The target is a DUF4139 domain-containing protein from Chloroflexota, possibly a single domain of it: MGDKRRIHYGYKIEIENLRDTPQTIFVRDHIPVPRDEQIKVKLEASEPKPSEQSNLNQLEWKMTINANSKQTIKYEFSVEHPRVMDVVGLP

The starting binder is a nanobody, numbered sequentially along its chain: EVQLVESGGGLVQPGGSLRLSCVGSGRLSDYFFLGWYRQAPGQEPEFLARINFNGDTDYADSVKGRFTISRDLAKSTVYLQMDYLKPEDTAVYYCNARGVLGEGEAWGQGTQVTVSS

Computed backbone of the complex, before any changes:
């Protein structure tokens, strides 16, 4: 038992190209922005890796999806905070 | 929702080893996280180890270097190799499968591990 608690969250985004031609798209999502310096939010894993992650925890994937096909993005983030702290606004 | 069944628990002397198995009734690859927890009487459940969708592993500090999580998705099984066991490792051990946010979570029934001379 440590003085910190860490919670891991998984996310999945499914995208389908319904057109008859390849399409290049930008997929955007975000992970929480901590409002206290003792709260840490980290992107632990992503497949595919995002093209960009901003300092406001916005994630962007640039993807080309073949005609009539779909792709899946999977990513994981964690939130770490002091065990004694009540954190609100988590998913 | 998958059904999970743990096995491999038992009585072992300090310094010994055990390998726990957790067999799922369905595809464990459908779950984002597979993990192991334990609970001793009168205590809250303790996280031990987790393997994510990407195969990355994470361990609690109390077991890092002694316990190893692994999986065989073709056999719908997750394992916990436990080495250098100590009396304080005595607990009921549970496996867990957890989906993406907003999806369900499954737990096994638990298997008892007792480390005693």
């Amino acid at each position: 038992m440590g003085d910190k608690r860490r919670i891991h969250y998984g996310y999945k985004i499914e995208i389908e190209n319904l057109r008859d031609t390849p399409q290049t798209i930008f997929v955007r999502d975000h992970i929480p922005v901590p409002r206290d310096e003792q709260i840490k939010v980290k992107l632990e894993a992503s497949e595919p890796k995002p093209s960009e992650q901003s300092n406001l925890n916005q994630l962007e994937w640039k993807m080309t999806i073949n005609a009539n096909s779909k792709q899946t993005i999977k990513y994981e983030f964690s939130v770490e905070h002091p065990r004694v702290m009540d954190v609100v606004g988590l998913p | 929702e998958v059904q999970l069944v743990e096995s491999g628990g038992g009585l072992v002397q300090p310094g010994g080893s055990l390998r726990l198995s957790c067999v799922g009734s369905g595809r464990l690859s459908d779950y984002f996280f597979l993990g192991w927890y334990r609970q001793a009487p009168g205590q809250e459940p303790e996280f031990l180890a987790r393997i994510n969708f990407n195969g990355d592993t994470d361990y609690a500090d109390s077991v890092k270097g002694r316990f190893t999580i692994s999986r065989d998705l073709a056999k719908s099984t997750v394992y916990l190799q436990m080495d250098y066991l100590k009396p304080e490792d005595t607990a009921v051990y549970y496996c867990n499968a957890r989906g993406v946010l907003g999806e369900g979570e499954a737990w096994g029934q638990g298997t008892q591990v007792t480390v005693s001379s």

The site lies mostly on target strands, around Arg6, His8 to Tyr11, Ala45 and Lys74 to Glu76, with Pro91 in a loop. All three of the binder's CDR loops reach it. Every structure and outcome here is computed rather than measured.

## Mutant 1: position 56

Swapping in arginine for Asp56 in CDR2 leaves predicted binding about the same. The aspartate only grazes target Ala45, whereas arginine forms a salt bridge and a backbone hydrogen bond with target Glu44. Binder Phe53 loses target Tyr75, which may offset that. The baseline stays.

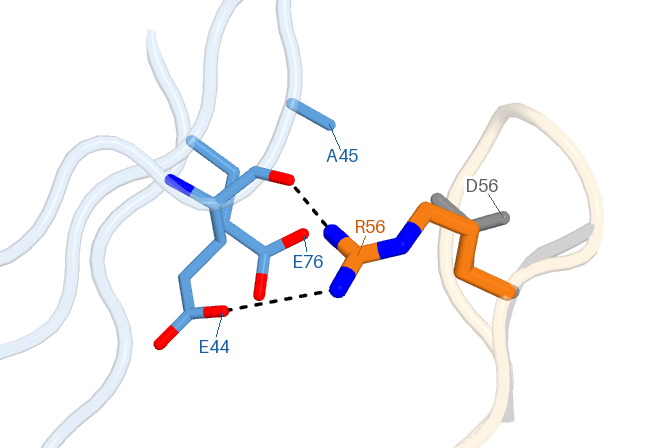
Arginine in place of Asp56 near target Glu44, Ala45 and Glu76, with the old side chain gray, the new orange and the target blue. The close-ups each come from a single predicted structure, whose polar contacts are dashed; the discussion ignores those that don't recur across predictions.

## Mutant 2: position 32

With tyrosine in place of Phe32 in CDR1, modelled engagement is roughly unchanged. Phenylalanine lies against target Gly10, Tyr11 and Lys74 to Glu76. The tyrosine mutant docks differently, with no lasting contact from this residue, so the tie doesn't show that the original pocket accepts a hydroxyl. We keep phenylalanine.

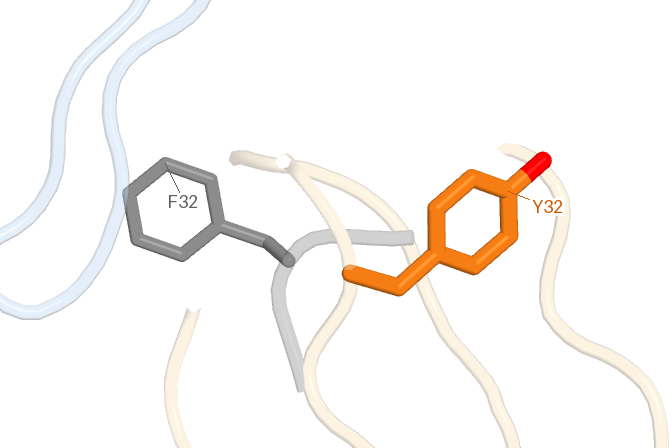
Tyrosine in place of Phe32, with the old binder laid onto the new pose.

## Mutant 3: position 50

With glycine in place of Arg50 in CDR2, the predicted interaction is greatly weakened. Arginine both hydrogen-bonds to target His8 and rests against it. Glycine has no side chain to do either, and no reliable complex emerges. Arginine stays.

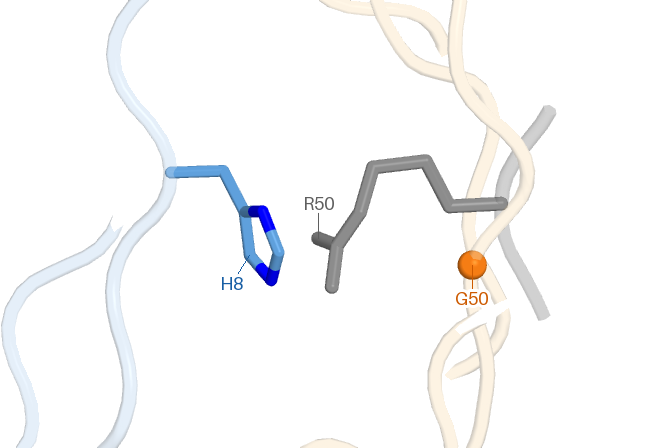
Glycine in place of Arg50, beside target His8.

## Mutant 4: position 101

Methionine in place of Leu101 in CDR3 brings a predicted gain. It keeps leucine's backbone hydrogen bond to target Gly10 and its packing against Tyr11 and Pro91, and adds Tyr9, probably because the unbranched chain reaches farther. Binder Asp58 also gains a hydrogen bond to target His8. This becomes the baseline.

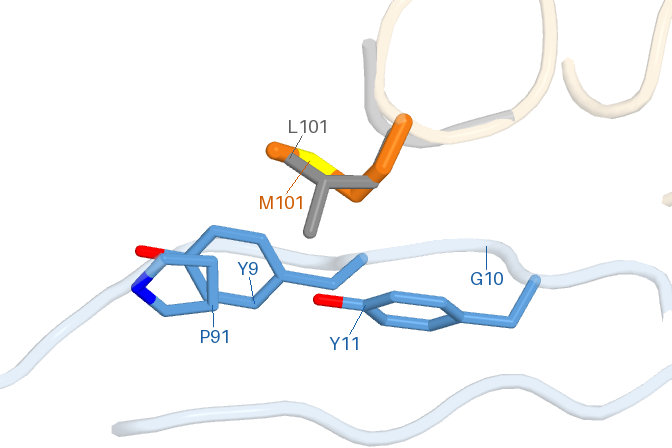
Methionine in place of Leu101, among target Tyr9, Gly10, Tyr11 and Pro91.

## Mutant 5: position 32

Computed binding with leucine in place of Phe32 is weaker. Leucine keeps target Gly10 and Lys74 and adds Tyr11, but gives up Tyr75 and Glu76, while binder Val100 shifts from target Gly10 to Lys12. With these neighbours, the ring may cover the site better. The change is dropped.

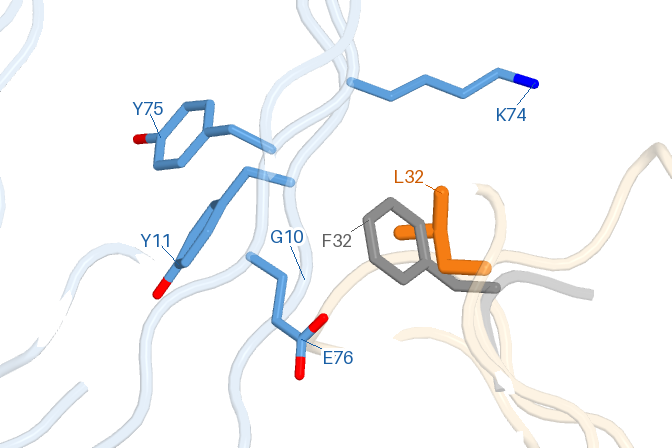
Leucine in place of Phe32, with target Gly10, Tyr11 and Lys74 to Glu76.

## Mutant 6: position 100

Swapping in isoleucine for Val100 in CDR3 gives a weaker predicted binder. It adds target Lys12 to valine's Gly10 and Tyr11. Binder Phe32 trades target Glu76 for Tyr11, and binder Phe53 loses target Glu47, suggesting that the extra bulk displaces other contacts. We keep valine.

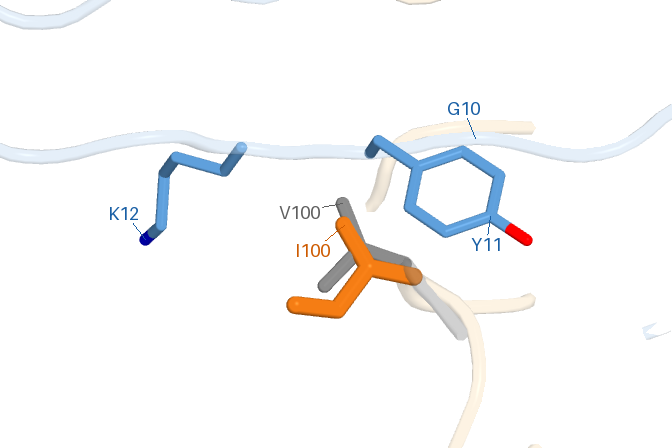
Isoleucine in place of Val100, against target Gly10, Tyr11 and Lys12.

## Mutant 7: position 52

With aspartate in place of Asn52 in CDR2, modelled engagement suffers a large loss. Asparagine hydrogen-bonds to target Glu76, and the mutant has no convincing pose. Replacing an amide donor with a carboxylate probably turns that bond into repulsion. Asparagine stays.

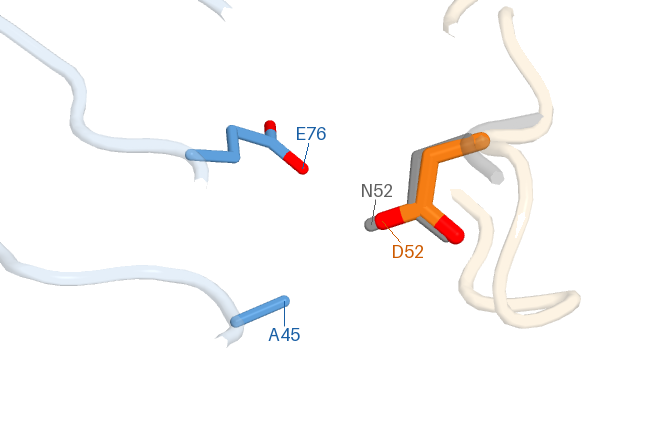
Aspartate in place of Asn52, laid onto the earlier pose near target Ala45 and Glu76.

## Mutant 8: positions 33 and 50

With leucine in place of Phe33 in CDR1 and tyrosine in place of Arg50, the predicted interaction is much weakened. Phenylalanine covers target His8 to Gly10 and Glu76, while leucine only brushes His8 and Glu76. Tyrosine keeps arginine's contacts with His8 and adds a hydrogen bond to Glu76. The lost ring is a plausible cause, though other contacts shift and neither change is isolated. Both are dropped.

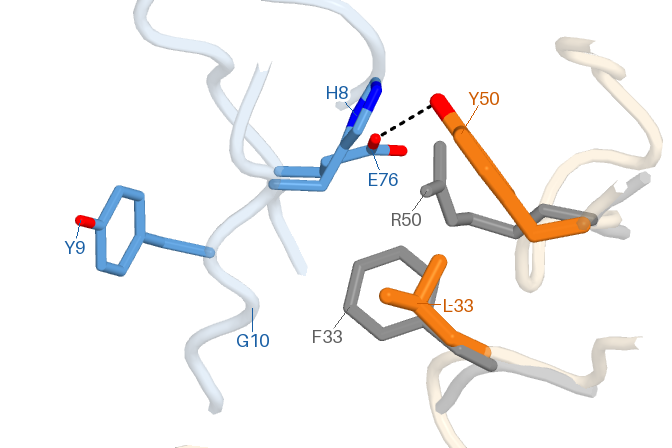
Leucine in place of Phe33 and tyrosine in place of Arg50, with target His8 to Gly10 and Glu76.

## Mutant 9: positions 33 and 100

Valine in place of Phe33 with leucine in place of Val100 brings a large predicted loss. No dependable pose remains. Valine is probably too short for the ring's patch, and leucine may crowd target Gly10 and Tyr11, but we can't apportion the effect. The baseline stands.

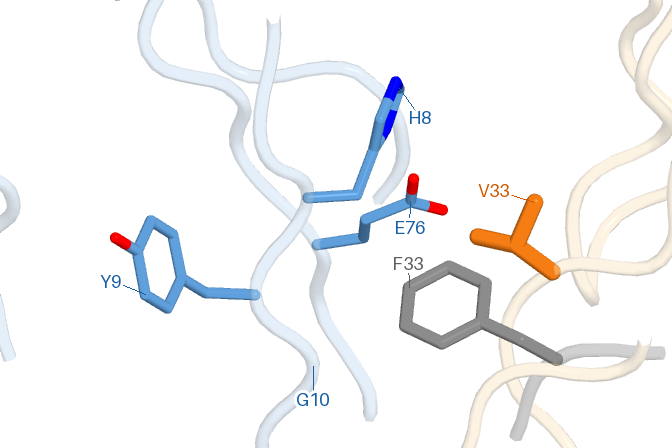
Valine in place of Phe33, near target His8 to Gly10 and Glu76.

## Mutant 10: positions 50 and 53

Computed binding with tyrosine in place of Arg50 and aspartate in place of Phe53, both in CDR2, is far weaker. The model cannot place this mutant with confidence. Phe53 normally lies against target Ala45, Glu47, Lys74 and Tyr75, so aspartate removes a broad nonpolar surface and puts acid near acid. Losing arginine at target His8 may also matter. Neither change is kept.

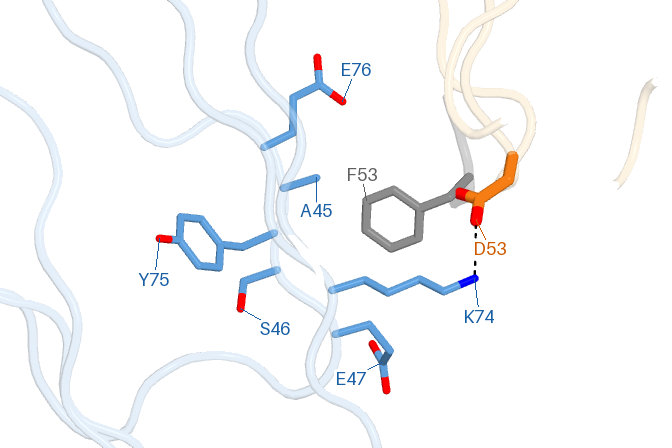
Aspartate in place of Phe53, near target Ala45 to Glu47 and Lys74 to Glu76.

## Mutant 11: position 32

Swapping in tryptophan for Phe32 gives a far weaker predicted binder. No trustworthy pose is found, perhaps because the indole fits poorly where phenylalanine sits, between target Gly10 and Lys74 to Glu76. The baseline is unchanged.

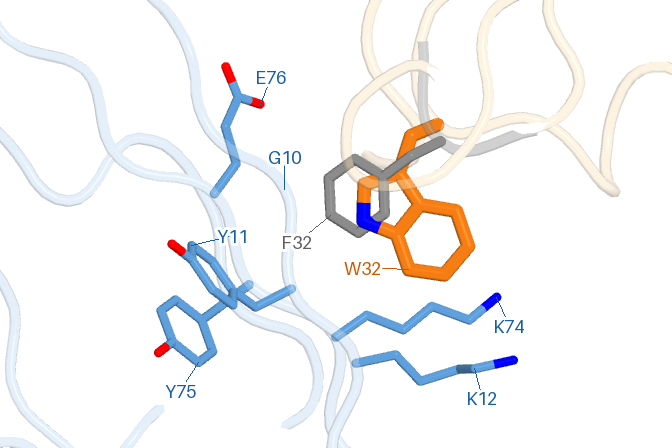
Tryptophan in place of Phe32, near target Gly10 to Lys12 and Lys74 to Glu76.

## Mutant 12: positions 54 and 100

With isoleucine in place of Asn54 in CDR2 and serine in place of Val100, modelled engagement improves. Asparagine has no persistent contact, whereas isoleucine meets the methyl of target Ala45. The smaller serine keeps target Tyr11 but releases Gly10. Binder Glu103 gains a salt bridge to target Lys12, and binder Phe32 moves from target Tyr75 and Glu76 toward Tyr11. Either change could be responsible, and both enter the baseline.

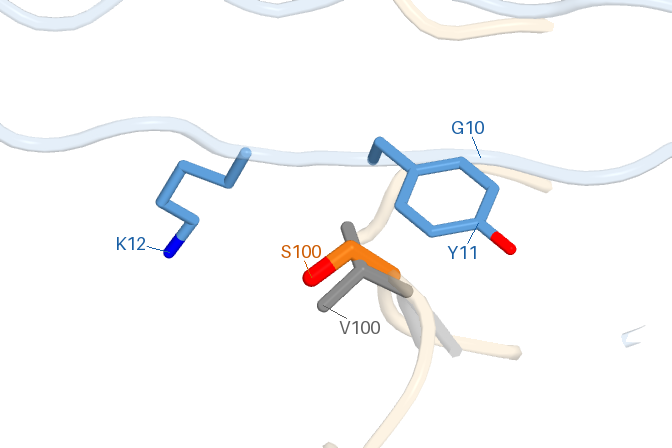
Serine in place of Val100, beside target Gly10, Tyr11 and Lys12.

## Mutant 13: position 32

With leucine in place of Phe32 on this baseline, the predicted interaction is strengthened. Leucine retains target Gly10, Tyr11 and Lys74 and gives up Lys12, which now hydrogen-bonds to the backbone of binder Asp30. Binder Phe53 gains target Ser46 and Glu47. Leucine likely fares better than in mutant 5 because the ring has already left target Tyr75 and Glu76, so removing it costs less. We carry leucine forward.

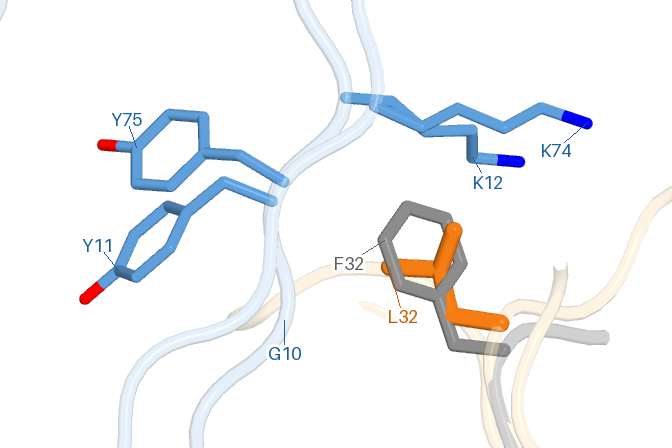
Leucine in place of Phe32, with target Gly10 to Lys12, Lys74 and Tyr75.

## Mutant 14: position 56

Arginine in place of Asp56 makes little predicted difference here. Aspartate has no stable contact, and arginine reaches the backbone of target Glu44. Binder Asp58 comes close to the like charge of target Glu76, possibly cancelling any benefit. Aspartate stays.

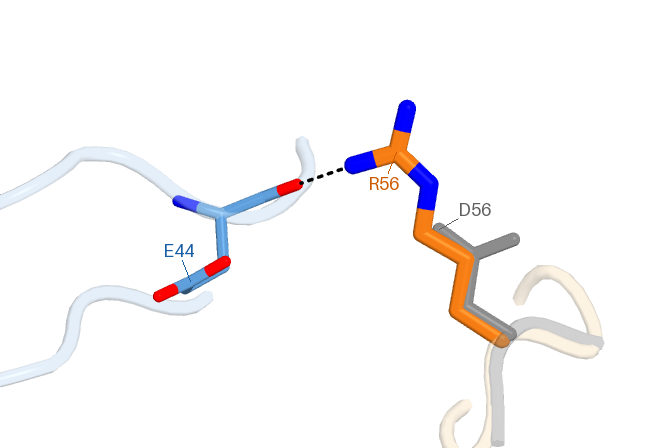
Arginine in place of Asp56, beside target Glu44.

## Mutant 15: positions 32 and 100

Computed binding with tryptophan in place of Leu32 and tyrosine in place of Ser100 is weaker. Tryptophan leaves target Tyr11 and Lys74 for His8, Tyr9 and Glu76, while binder Phe33 loses target His8 and Tyr9. Tyrosine spreads over target Gly10 to Lys12 and Lys74, but the hydrogen bonds from binder Ser100 and Asp30 to target Lys12 disappear. The rings seem to displace useful contacts, and neither is kept.

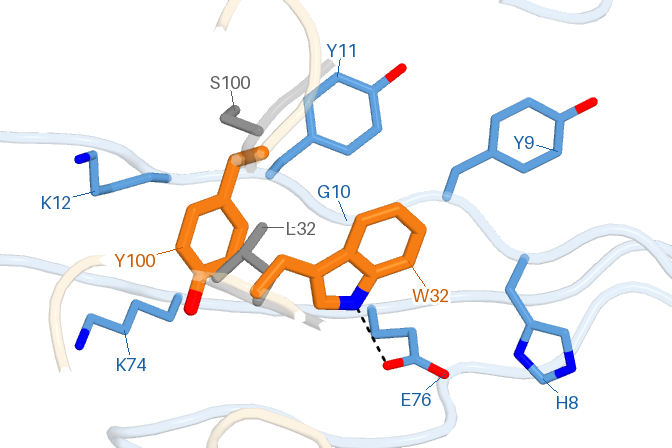
Tryptophan in place of Leu32 and tyrosine in place of Ser100, with target His8 to Lys12, Lys74 and Glu76.

## Mutant 16: position 103

Swapping in aspartate for Glu103 in CDR3 leaves an about equally good predicted binder. The shorter acid loses the salt bridge to target Lys12, so that pairing appears to contribute little. We keep glutamate.

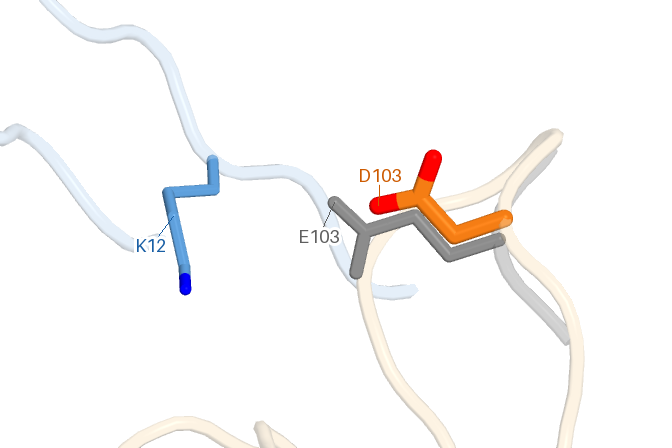
Aspartate in place of Glu103, near target Lys12.

## Mutant 17: positions 99 and 100

With threonine in place of Gly99 and lysine in place of Ser100, both in CDR3, modelled engagement falls sharply. Both new residues merely skim target Gly10, as glycine does, and serine's contacts with target Tyr11 and Lys12 vanish. Binder Arg98 and Met101 lose their hydrogen bonds to the backbone of target His8 and Gly10. Threonine may strain the loop, or lysine may be repelled by target Lys12. Both are dropped.

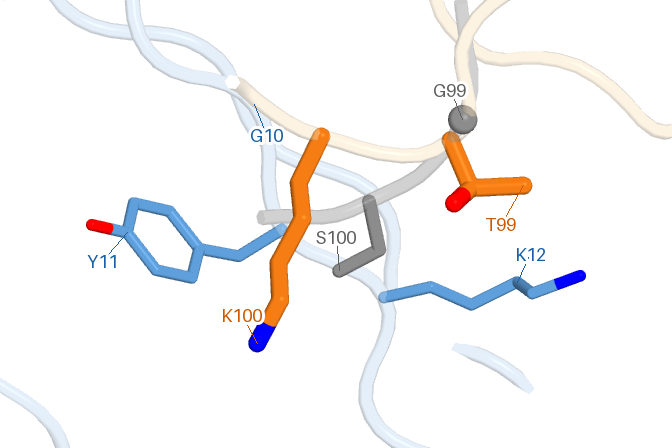
Threonine in place of Gly99 and lysine in place of Ser100, near target Gly10 to Lys12.

## What the target wants

The best design is mutant 13, carrying Leu32, Ile54, Ser100 and Met101: EVQLVESGGGLVQPGGSLRLSCVGSGRLSDYLFLGWYRQAPGQEPEFLARINFIGDTDYADSVKGRFTISRDLAKSTVYLQMDYLKPEDTAVYYCNARGSMGEGEAWGQGTQVTVSS

Its predicted binding is far better than the starting nanobody's, though the modelled interface is only moderately confident.

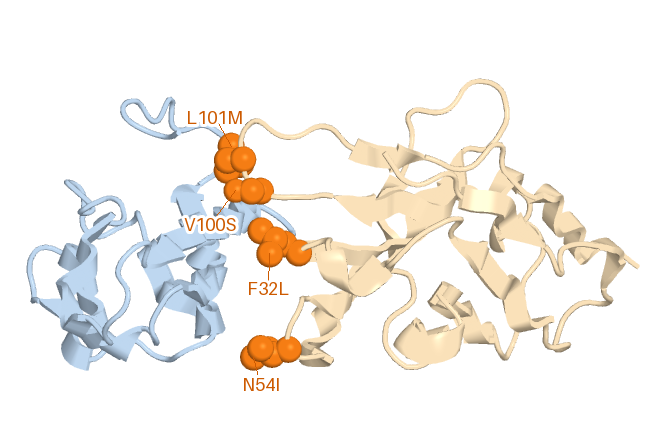
The final complex, target pale blue and binder pale orange, with changed side chains as orange spheres.

The predictions favor a CDR3 that follows the target's His8 to Lys12 strand through backbone hydrogen bonds, with Arg98, Gly99, a small residue at 100 and a flexible, nonpolar Met101. They favor binder Arg50 against target His8 and a neutral donor, Asn52, facing target Glu76. Binder Phe33 and Phe53 supply broad aromatic packing and Ile54 covers target Ala45, although these three, like Ser100, are changed only in pairs. Position 32 suits a medium-sized nonpolar side chain, with leucine preferred once Ile54 and Ser100 are present.

The models argue against tryptophan at binder position 32, added bulk around 99 and 100, smaller side chains at 33 or 50, and acids at 52 or 53. Salt bridges from binder positions 56 and 103 make little predicted difference.